Recognition of the NudC Nudix domain by an antibody Fv

The surface covered by the binder, on the Nudix hydrolase domain of the NAD-capped RNA hydrolase NudC from Vibrio atlanticus, comprised a glutamate-rich helix, a nonpolar patch of strand residues and several loops of mixed chemistry.

Target sequence: PRIFPCIIVAVRNDNKILLAQHPRHKTGMYTVIAGFLEVGETLEQCVAREVKEETGIDVSNIRYFGSQPWAFPSSMMMAFLADYAGGTLKPDYSELSDAQWFDVTSLPDVAPVGTIARQLIENT

Starting Fv: VH: QVQLVQSGAEVKKPGASVKVSCKASGYNILAYSTHWVRQAPGQGLEWMGRIHRLGGVAKYAPRLQDRVTMTRDTSTSTVYMELSSLRSEDTAVYYCARRSSYSERGMGVWGQGTTVTVSS VL: DVVMTQSPLSLPVTLGQPASISCKSSQSEHAEYLPDVLNWFQQRPGQSPRRLIYKASNRASGVPDRFSGSGSGTDFTLKISRVEAEDVGVYYCMQDLQQPATFGQGTRLEIK

The two are predicted to dock like this:
Amino acid sequence: PRIFPCIIVAVRNDNKILLAQHPRHKTGMYTVIAGFLEVGETLEQCVAREVKEETGIDVSNIRYFGSQPWAFPSSMMMAFLADYAGGTLKPDYSELSDAQWFDVTSLPDVAPVGTIARQLIENT
Amino acid sequence: QVQLVQSGAEVKKPGASVKVSCKASGYNILAYSTHWVRQAPGQGLEWMGRIHRLGGVAKYAPRLQDRVTMTRDTSTSTVYMELSSLRSEDTAVYYCARRSSYSERGMGVWGQGTTVTVSS
Amino acid sequence: DVVMTQSPLSLPVTLGQPASISCKSSQSEHAEYLPDVLNWFQQRPGQSPRRLIYKASNRASGVPDRFSGSGSGTDFTLKISRVEAEDVGVYYCMQDLQQPATFGQGTRLEIK
Repeated sequence: PRIFPCIIVAVRNDNKILLAQHPRHKTGMYTVIAGFLEVGETLEQCVAREVKEETGIDVSNIRYFGSQPWAFPSSMMMAFLADYAGGTLKPDYSELSDAQWFDVTSLPDVAPVGTIARQLIENT
Repeated sequence: QVQLVQSGAEVKKPGASVKVSCKASGYNILAYSTHWVRQAPGQGLEWMGRIHRLGGVAKYAPRLQDRVTMTRDTSTSTVYMELSSLRSEDTAVYYCARRSSYSERGMGVWGQGTTVTVSS
Repeated sequence: DVVMTQSPLSLPVTLGQPASISCKSSQSEHAEYLPDVLNWFQQRPGQSPRRLIYKASNRASGVPDRFSGSGSGTDFTLKISRVEAEDVGVYYCMQDLQQPATFGQGTRLEIK
């Protein structure tokens, strides 16, 4: 059996968090940046690449938060925290419906309680 | 070594279905969205749809959405496009293509094409 | 759907002379992002499309420097500084900002 490494990452810029709206969320829900590991990269490299690819944002201080197995496909979701380190937000609209910085005190609809994505969003 | 290798040519009768495979090597198909583009004889390129890297959710061109299904099999690193209720105007070369990264974007890696001929 | 309009559709050129192909987009919303997803492809007879230009102005790996792309907003141009015999084929622009991704009609380049 195969288990595919996948990262998810909460990126902070002071009191703001980077959230994206993916095509699979018909209700308009936002979540953290996610993506699967490519051949030859570390998990931290994948975090930086995925954030840059989807949003144009550079990150630093990438640190492990936790993990969660996921069934669809069979994957290990590796959760990270990261800090804004540069770049201007430029969403990849062909892959995302939207991406924005949100004030942590005024969050949009986000992932259900109990998911690791929600835990990332709630943790500072 | 990144490459997309498609299944062989197919001849079908009107009303049948065709399922074209696209085997990826040299990269993780979960990391990139895969697109399908077709080209009727003597005509331009027509985007058919794409299967999103995250969650495998497909989006289809509105003209085809009632007849096309895109899926993937992560265990074999293969993406599939199935077109049902075939008509003579579906005769075309069908291509899969990988969406490139943020640094380049667009469709940088293409399969060799699969000729599908629909004839009565 | 976003319409990509190419001109000319047929482009006969003398060997060694320059060629220029225009591509215009009907995109209005988020059009400032269009250059980031504007691609040019070459399709030689009997072959798969080959990417020439990405992000409106960057040559893909292995593409000769006689090919160049330019443009901003919704207007883009592909130029070949000196046409060679192997340049015969059909050229397409494409946008992938707003799905469905759409291609221009194609410009058939031929040697006079």

All structures here were modelled, and every effect on binding was computed from them rather than measured. Residues were numbered sequentially along each chain, not by an antibody scheme; those marked VH or VL belonged to the binder, and all others to the target.

At the start, VH faced the helix and the patch around target Phe4 and Phe36, while both chains met the loop running from target Lys90 to Leu96. Each step made one mutation in the reference, the best design so far.

Step 1. VL Gln99Val was about equivalent to the reference in predicted binding and was not kept. The CDR-L3 glutamine had hydrogen-bonded to the backbone of target Ser94, whereas valine made no lasting contact. VH Arg50 picked up a bond to that backbone, which may have compensated.

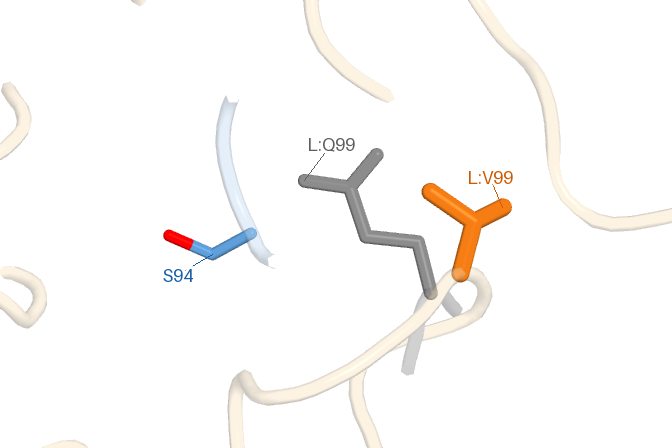
VL Gln99Val beside target Ser94, with the old side chain gray, the new one orange and the target blue. The close-ups each come from a single predicted structure, whose polar contacts are dashed; a bond that most other predictions lack is treated as absent in the text.

Step 2. Versus the reference, VH His52Phe was predicted to bind better, and it was carried forward. Both rings lay against target Pro23 and Glu95 from CDR-H2, but phenylalanine gave up the histidine's hydrogen bonds to Glu95. Nonpolar packing apparently mattered more here, perhaps helped by new contacts of VH Val57 with Pro23 and VH Arg50 with the Ser94 backbone.

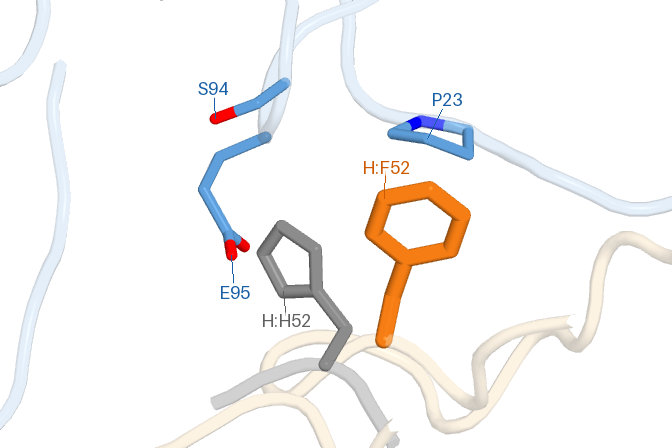
VH His52Phe with target Pro23, Ser94 and Glu95.

Step 3. With VL Tyr33Gln, the Fv was expected to bind far more loosely, and the reference stood. The CDR-L1 tyrosine had covered target Lys90, Pro91 and Tyr93. The mutant could not be placed reliably, so loss of aromatic packing was only a plausible cause.

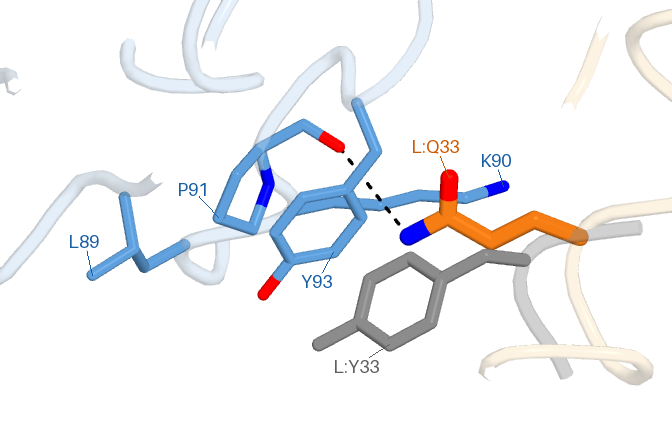
VL Tyr33Gln with target Leu89, Lys90, Pro91 and Tyr93.

Step 4. Taken alone, VL Leu97Phe tightened predicted binding, and it joined the reference. Both side chains met target Tyr93 from CDR-L3, but a ring may have fitted the tyrosine better. The neighbouring VL Gln98 also gained a hydrogen bond between its backbone and that of Tyr93.

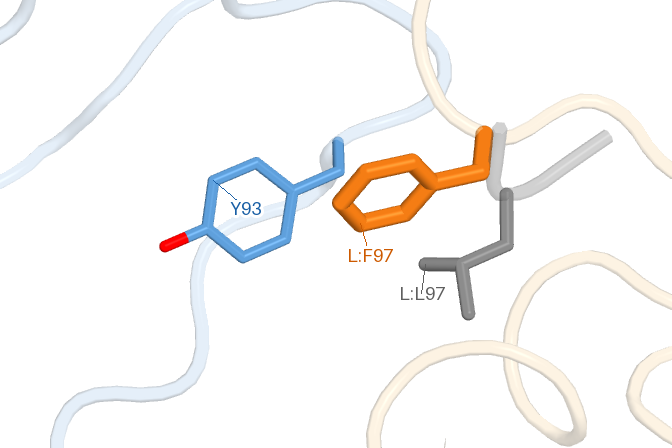
VL Leu97Phe with target Tyr93.

Step 5. The computed effect of VH Arg53Phe was strongly unfavorable, and it was discarded. The CDR-H2 arginine had formed salt bridges with Glu50 and Glu54 on the target helix. No dependable structure emerged for the mutant, but a neutral ring could not have replaced that charge pairing.

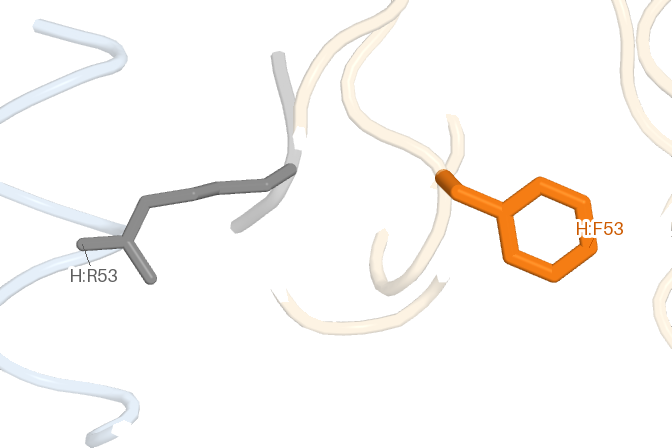
VH Arg53Phe, with the old binder laid onto the new pose and no target residue close enough to draw.

Step 6. VL Phe97Ala was weaker than the reference in predicted binding and was dropped. Its methyl group only grazed target Tyr93, suggesting that the ring's packing was missed. Elsewhere, VH Leu30 lost contact with Phe4, and VH Leu54 with Phe36.

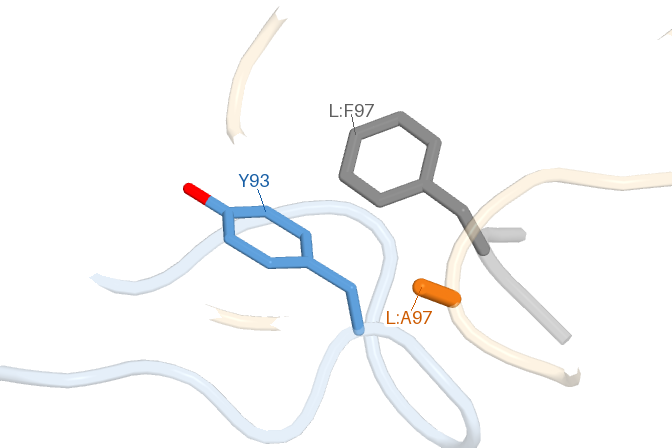
VL Phe97Ala with target Tyr93.

Step 7. Compared with the reference, VH Leu54Ile was predicted to bind slightly better and was retained. This CDR-H2 side chain traded contacts with target Ala34 and Phe36 for packing against His22, and VH Asn28 regained Phe4. Branching nearer the backbone may have refined the fit while keeping the position nonpolar.

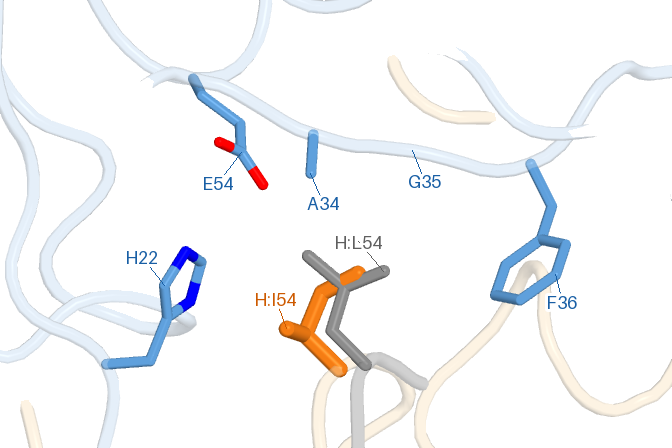
VH Leu54Ile with target His22, Ala34 and Phe36.

Step 8. With VH Arg99His, modelled binding was looser, so the arginine stayed. From CDR-H3 it had formed salt bridges with target Asp92 and Glu95 and a hydrogen bond to Ser94. Histidine hydrogen-bonded to Ser94 and Glu95 but, being shorter and mostly neutral, probably complemented this acidic loop less well.

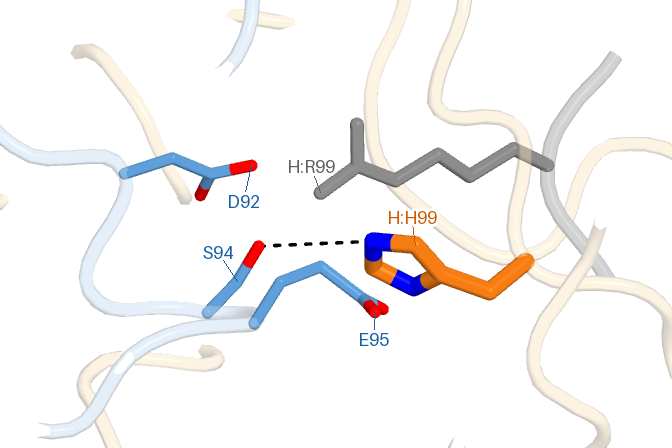
VH Arg99His with target Asp92, Ser94 and Glu95.

Step 9. On its own, VL Tyr33Trp was expected to weaken binding greatly, and it was rejected. Tryptophan kept the contacts with target Lys90 and Tyr93 and added Pro91, yet VH Tyr32 lost its hold on Glu38. The larger ring may have shifted the Fv at the expense of the other chain.

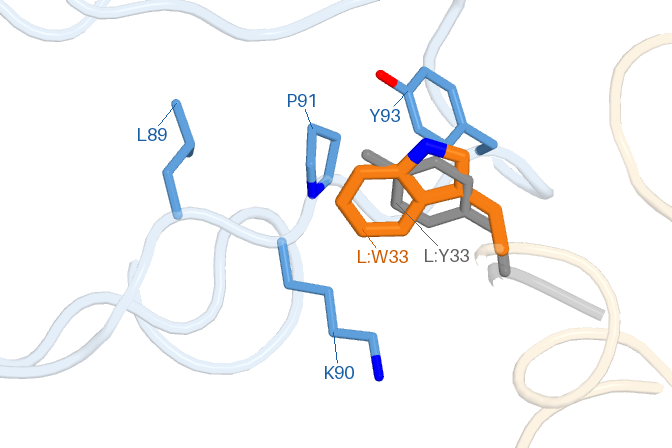
VL Tyr33Trp with target Leu89, Lys90, Pro91 and Tyr93.

Step 10. The predicted effect of VL Phe97Trp was highly unfavorable, leaving the reference unchanged. The indole still rested against target Tyr93, but VH contacts with Phe4, His25 and the Glu53 backbone disappeared as others formed. Aromatic character alone seemed insufficient, possibly because the extra bulk altered how the Fv sat.

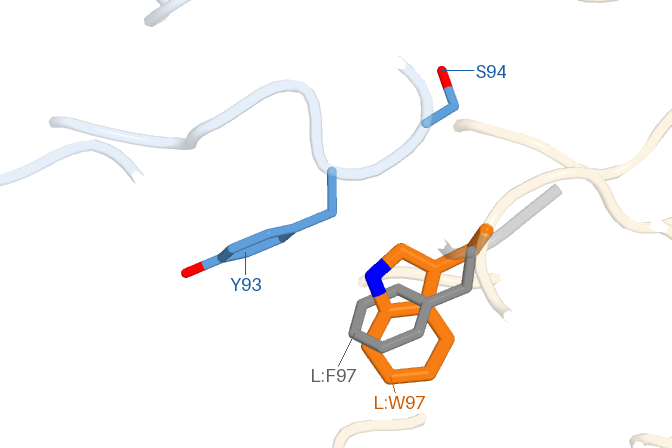
VL Phe97Trp with target Tyr93 and Ser94.

Step 11. VL Phe97Leu, a return to the starting residue, was far weaker than the reference in computed binding and was not kept. Leucine still touched target Tyr93, but the backbone bond from VL Gln98 was lost, as was the bond from VH Arg99 to Ser94. Both had appeared with phenylalanine in step 4, suggesting that its shape supported them. The contacts did not explain why leucine cost more than alanine had in an earlier reference.

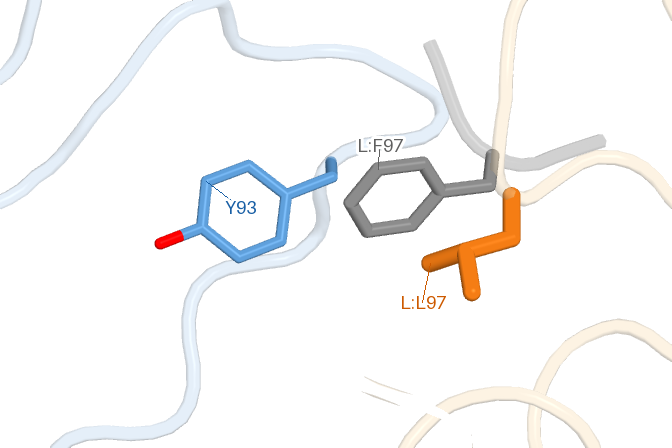
VL Phe97Leu with target Tyr93.

Step 12. Versus the reference, VL Asp36Trp was predicted to bind far worse and was discarded. The CDR-L1 aspartate had lain against target Lys90 and formed a salt bridge with it. The mutant's placement was uncertain; lost charge, added bulk or both could have been responsible.

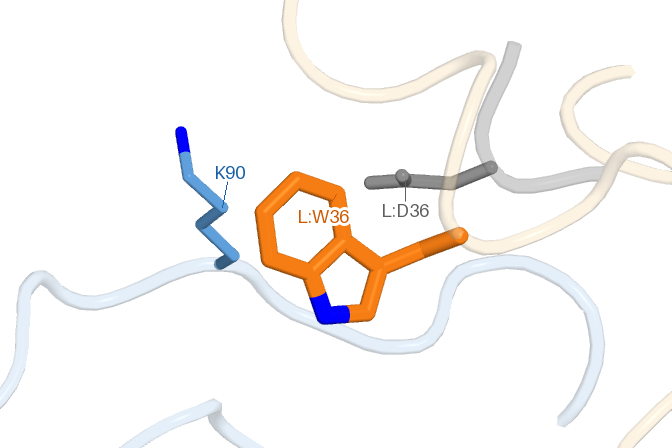
VL Asp36Trp with target Lys90.

Step 13. With VL Glu32Asp, the Fv was expected to bind more loosely, and glutamate remained. This CDR-L1 residue had only brushed target Lys90, whereas aspartate hydrogen-bonded to it through its own backbone. Losses elsewhere, including VH Tyr32 against Glu38 and VH Val57 against His25, may have outweighed that gain.

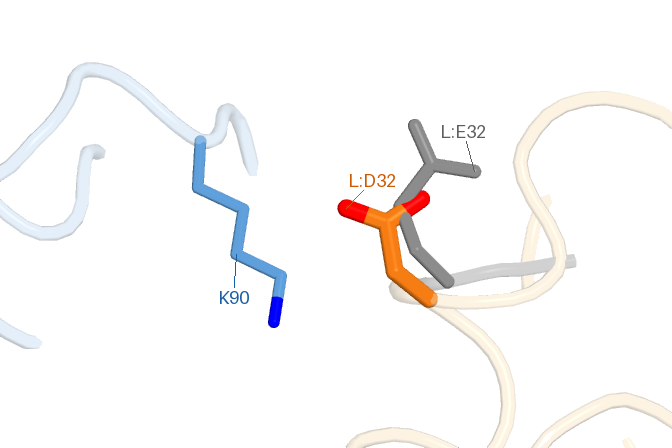
VL Glu32Asp with target Lys90, the old binder laid onto the new pose.

Step 14. By itself, VH Tyr102Ser lowered predicted affinity and was dropped. The CDR-H3 tyrosine had leaned on target Glu53; serine kept that contact, reached Arg49 and hydrogen-bonded to Glu38. However, VH Tyr32 lost Glu38 and VH Leu30 lost Pro73, so the new contacts perhaps came at the price of better ones.

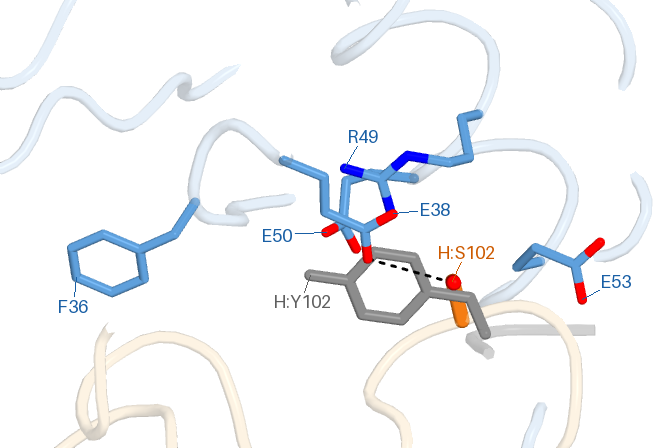
VH Tyr102Ser with target Glu38, Arg49 and Glu53.

Step 15. The modelled effect of VH Arg53His was very unfavorable, and the reference held. Histidine hydrogen-bonded to target Glu95, but the salt bridges to Glu50 and Glu54 were gone. Together with step 5, this suggested that the acidic helix required a long, positively charged partner.

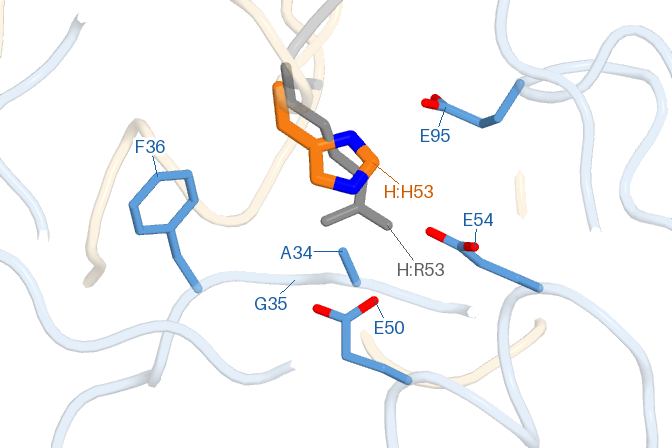
VH Arg53His with target Glu50, Glu54 and Glu95.

Step 16. VL Ala56Asn was probably weaker than the reference in predicted binding and was not adopted. Neither residue at this CDR-L2 position made persistent contact with the target. VH Tyr32 lost its packing against Glu38, but the contacts offered no clear explanation.

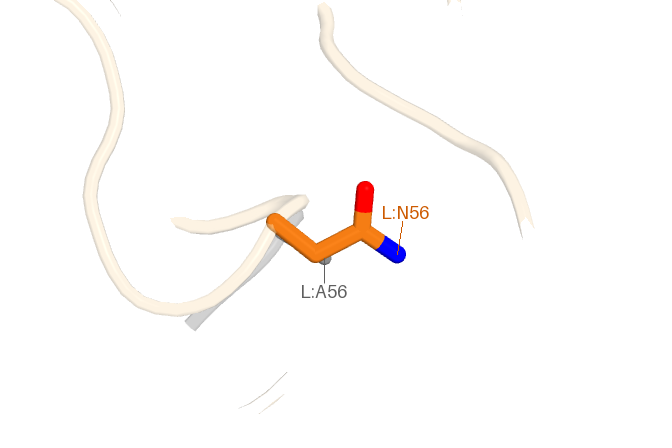
VL Ala56Asn, with no target residue close enough to draw.

Step 17. Against the reference, VL Tyr33Ile was predicted to bind much worse and was rejected. Isoleucine retained target Tyr93 but no longer reached Lys90, and VL Gln98 lost its backbone bond to Tyr93. Since glutamine and tryptophan had also fared badly, the site seemed to depend on tyrosine's particular size and shape.

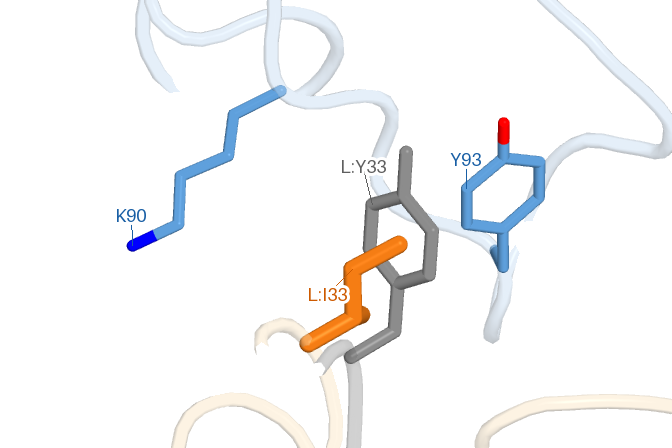
VL Tyr33Ile with target Lys90 and Tyr93.

The best design combined VH His52Phe/Leu54Ile with VL Leu97Phe. It was predicted to bind far better than the starting Fv, and its interface was modelled with moderate confidence.

Final Fv: VH: QVQLVQSGAEVKKPGASVKVSCKASGYNILAYSTHWVRQAPGQGLEWMGRIFRIGGVAKYAPRLQDRVTMTRDTSTSTVYMELSSLRSEDTAVYYCARRSSYSERGMGVWGQGTTVTVSS VL: DVVMTQSPLSLPVTLGQPASISCKSSQSEHAEYLPDVLNWFQQRPGQSPRRLIYKASNRASGVPDRFSGSGSGTDFTLKISRVEAEDVGVYYCMQDFQQPATFGQGTRLEIK

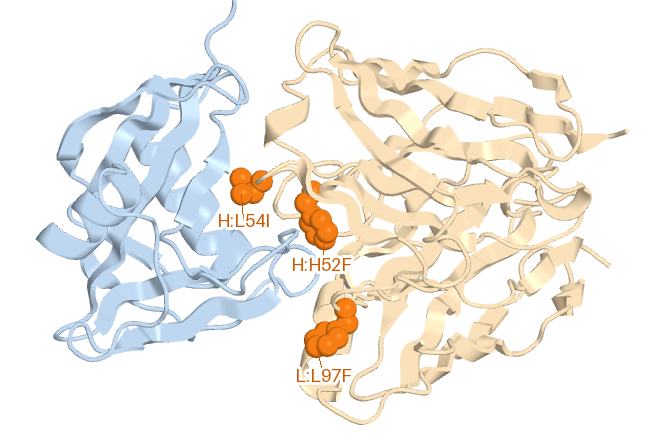
The whole final complex, with the target pale blue, the binder pale orange and the side chains that differ from the start as orange spheres.

Overall, the predictions favored matched charges: VH Arg53 against target Glu50 and Glu54, VH Arg99 against Asp92 and Glu95, and VL Asp36 against Lys90. Around these, they favored closely fitted packing, with VH Phe52 on Pro23 and Glu95, VL Phe97 on Tyr93, VL Tyr33 across Lys90 and Tyr93 and, by a slight margin, VH Ile54 on His22. They argued against replacing those charged residues with rings, shortening VH Tyr102 or VL Glu32, and exchanging either VL aromatic for tryptophan or a smaller nonaromatic residue. An added local contact was no guarantee of better predicted binding when contacts elsewhere were lost.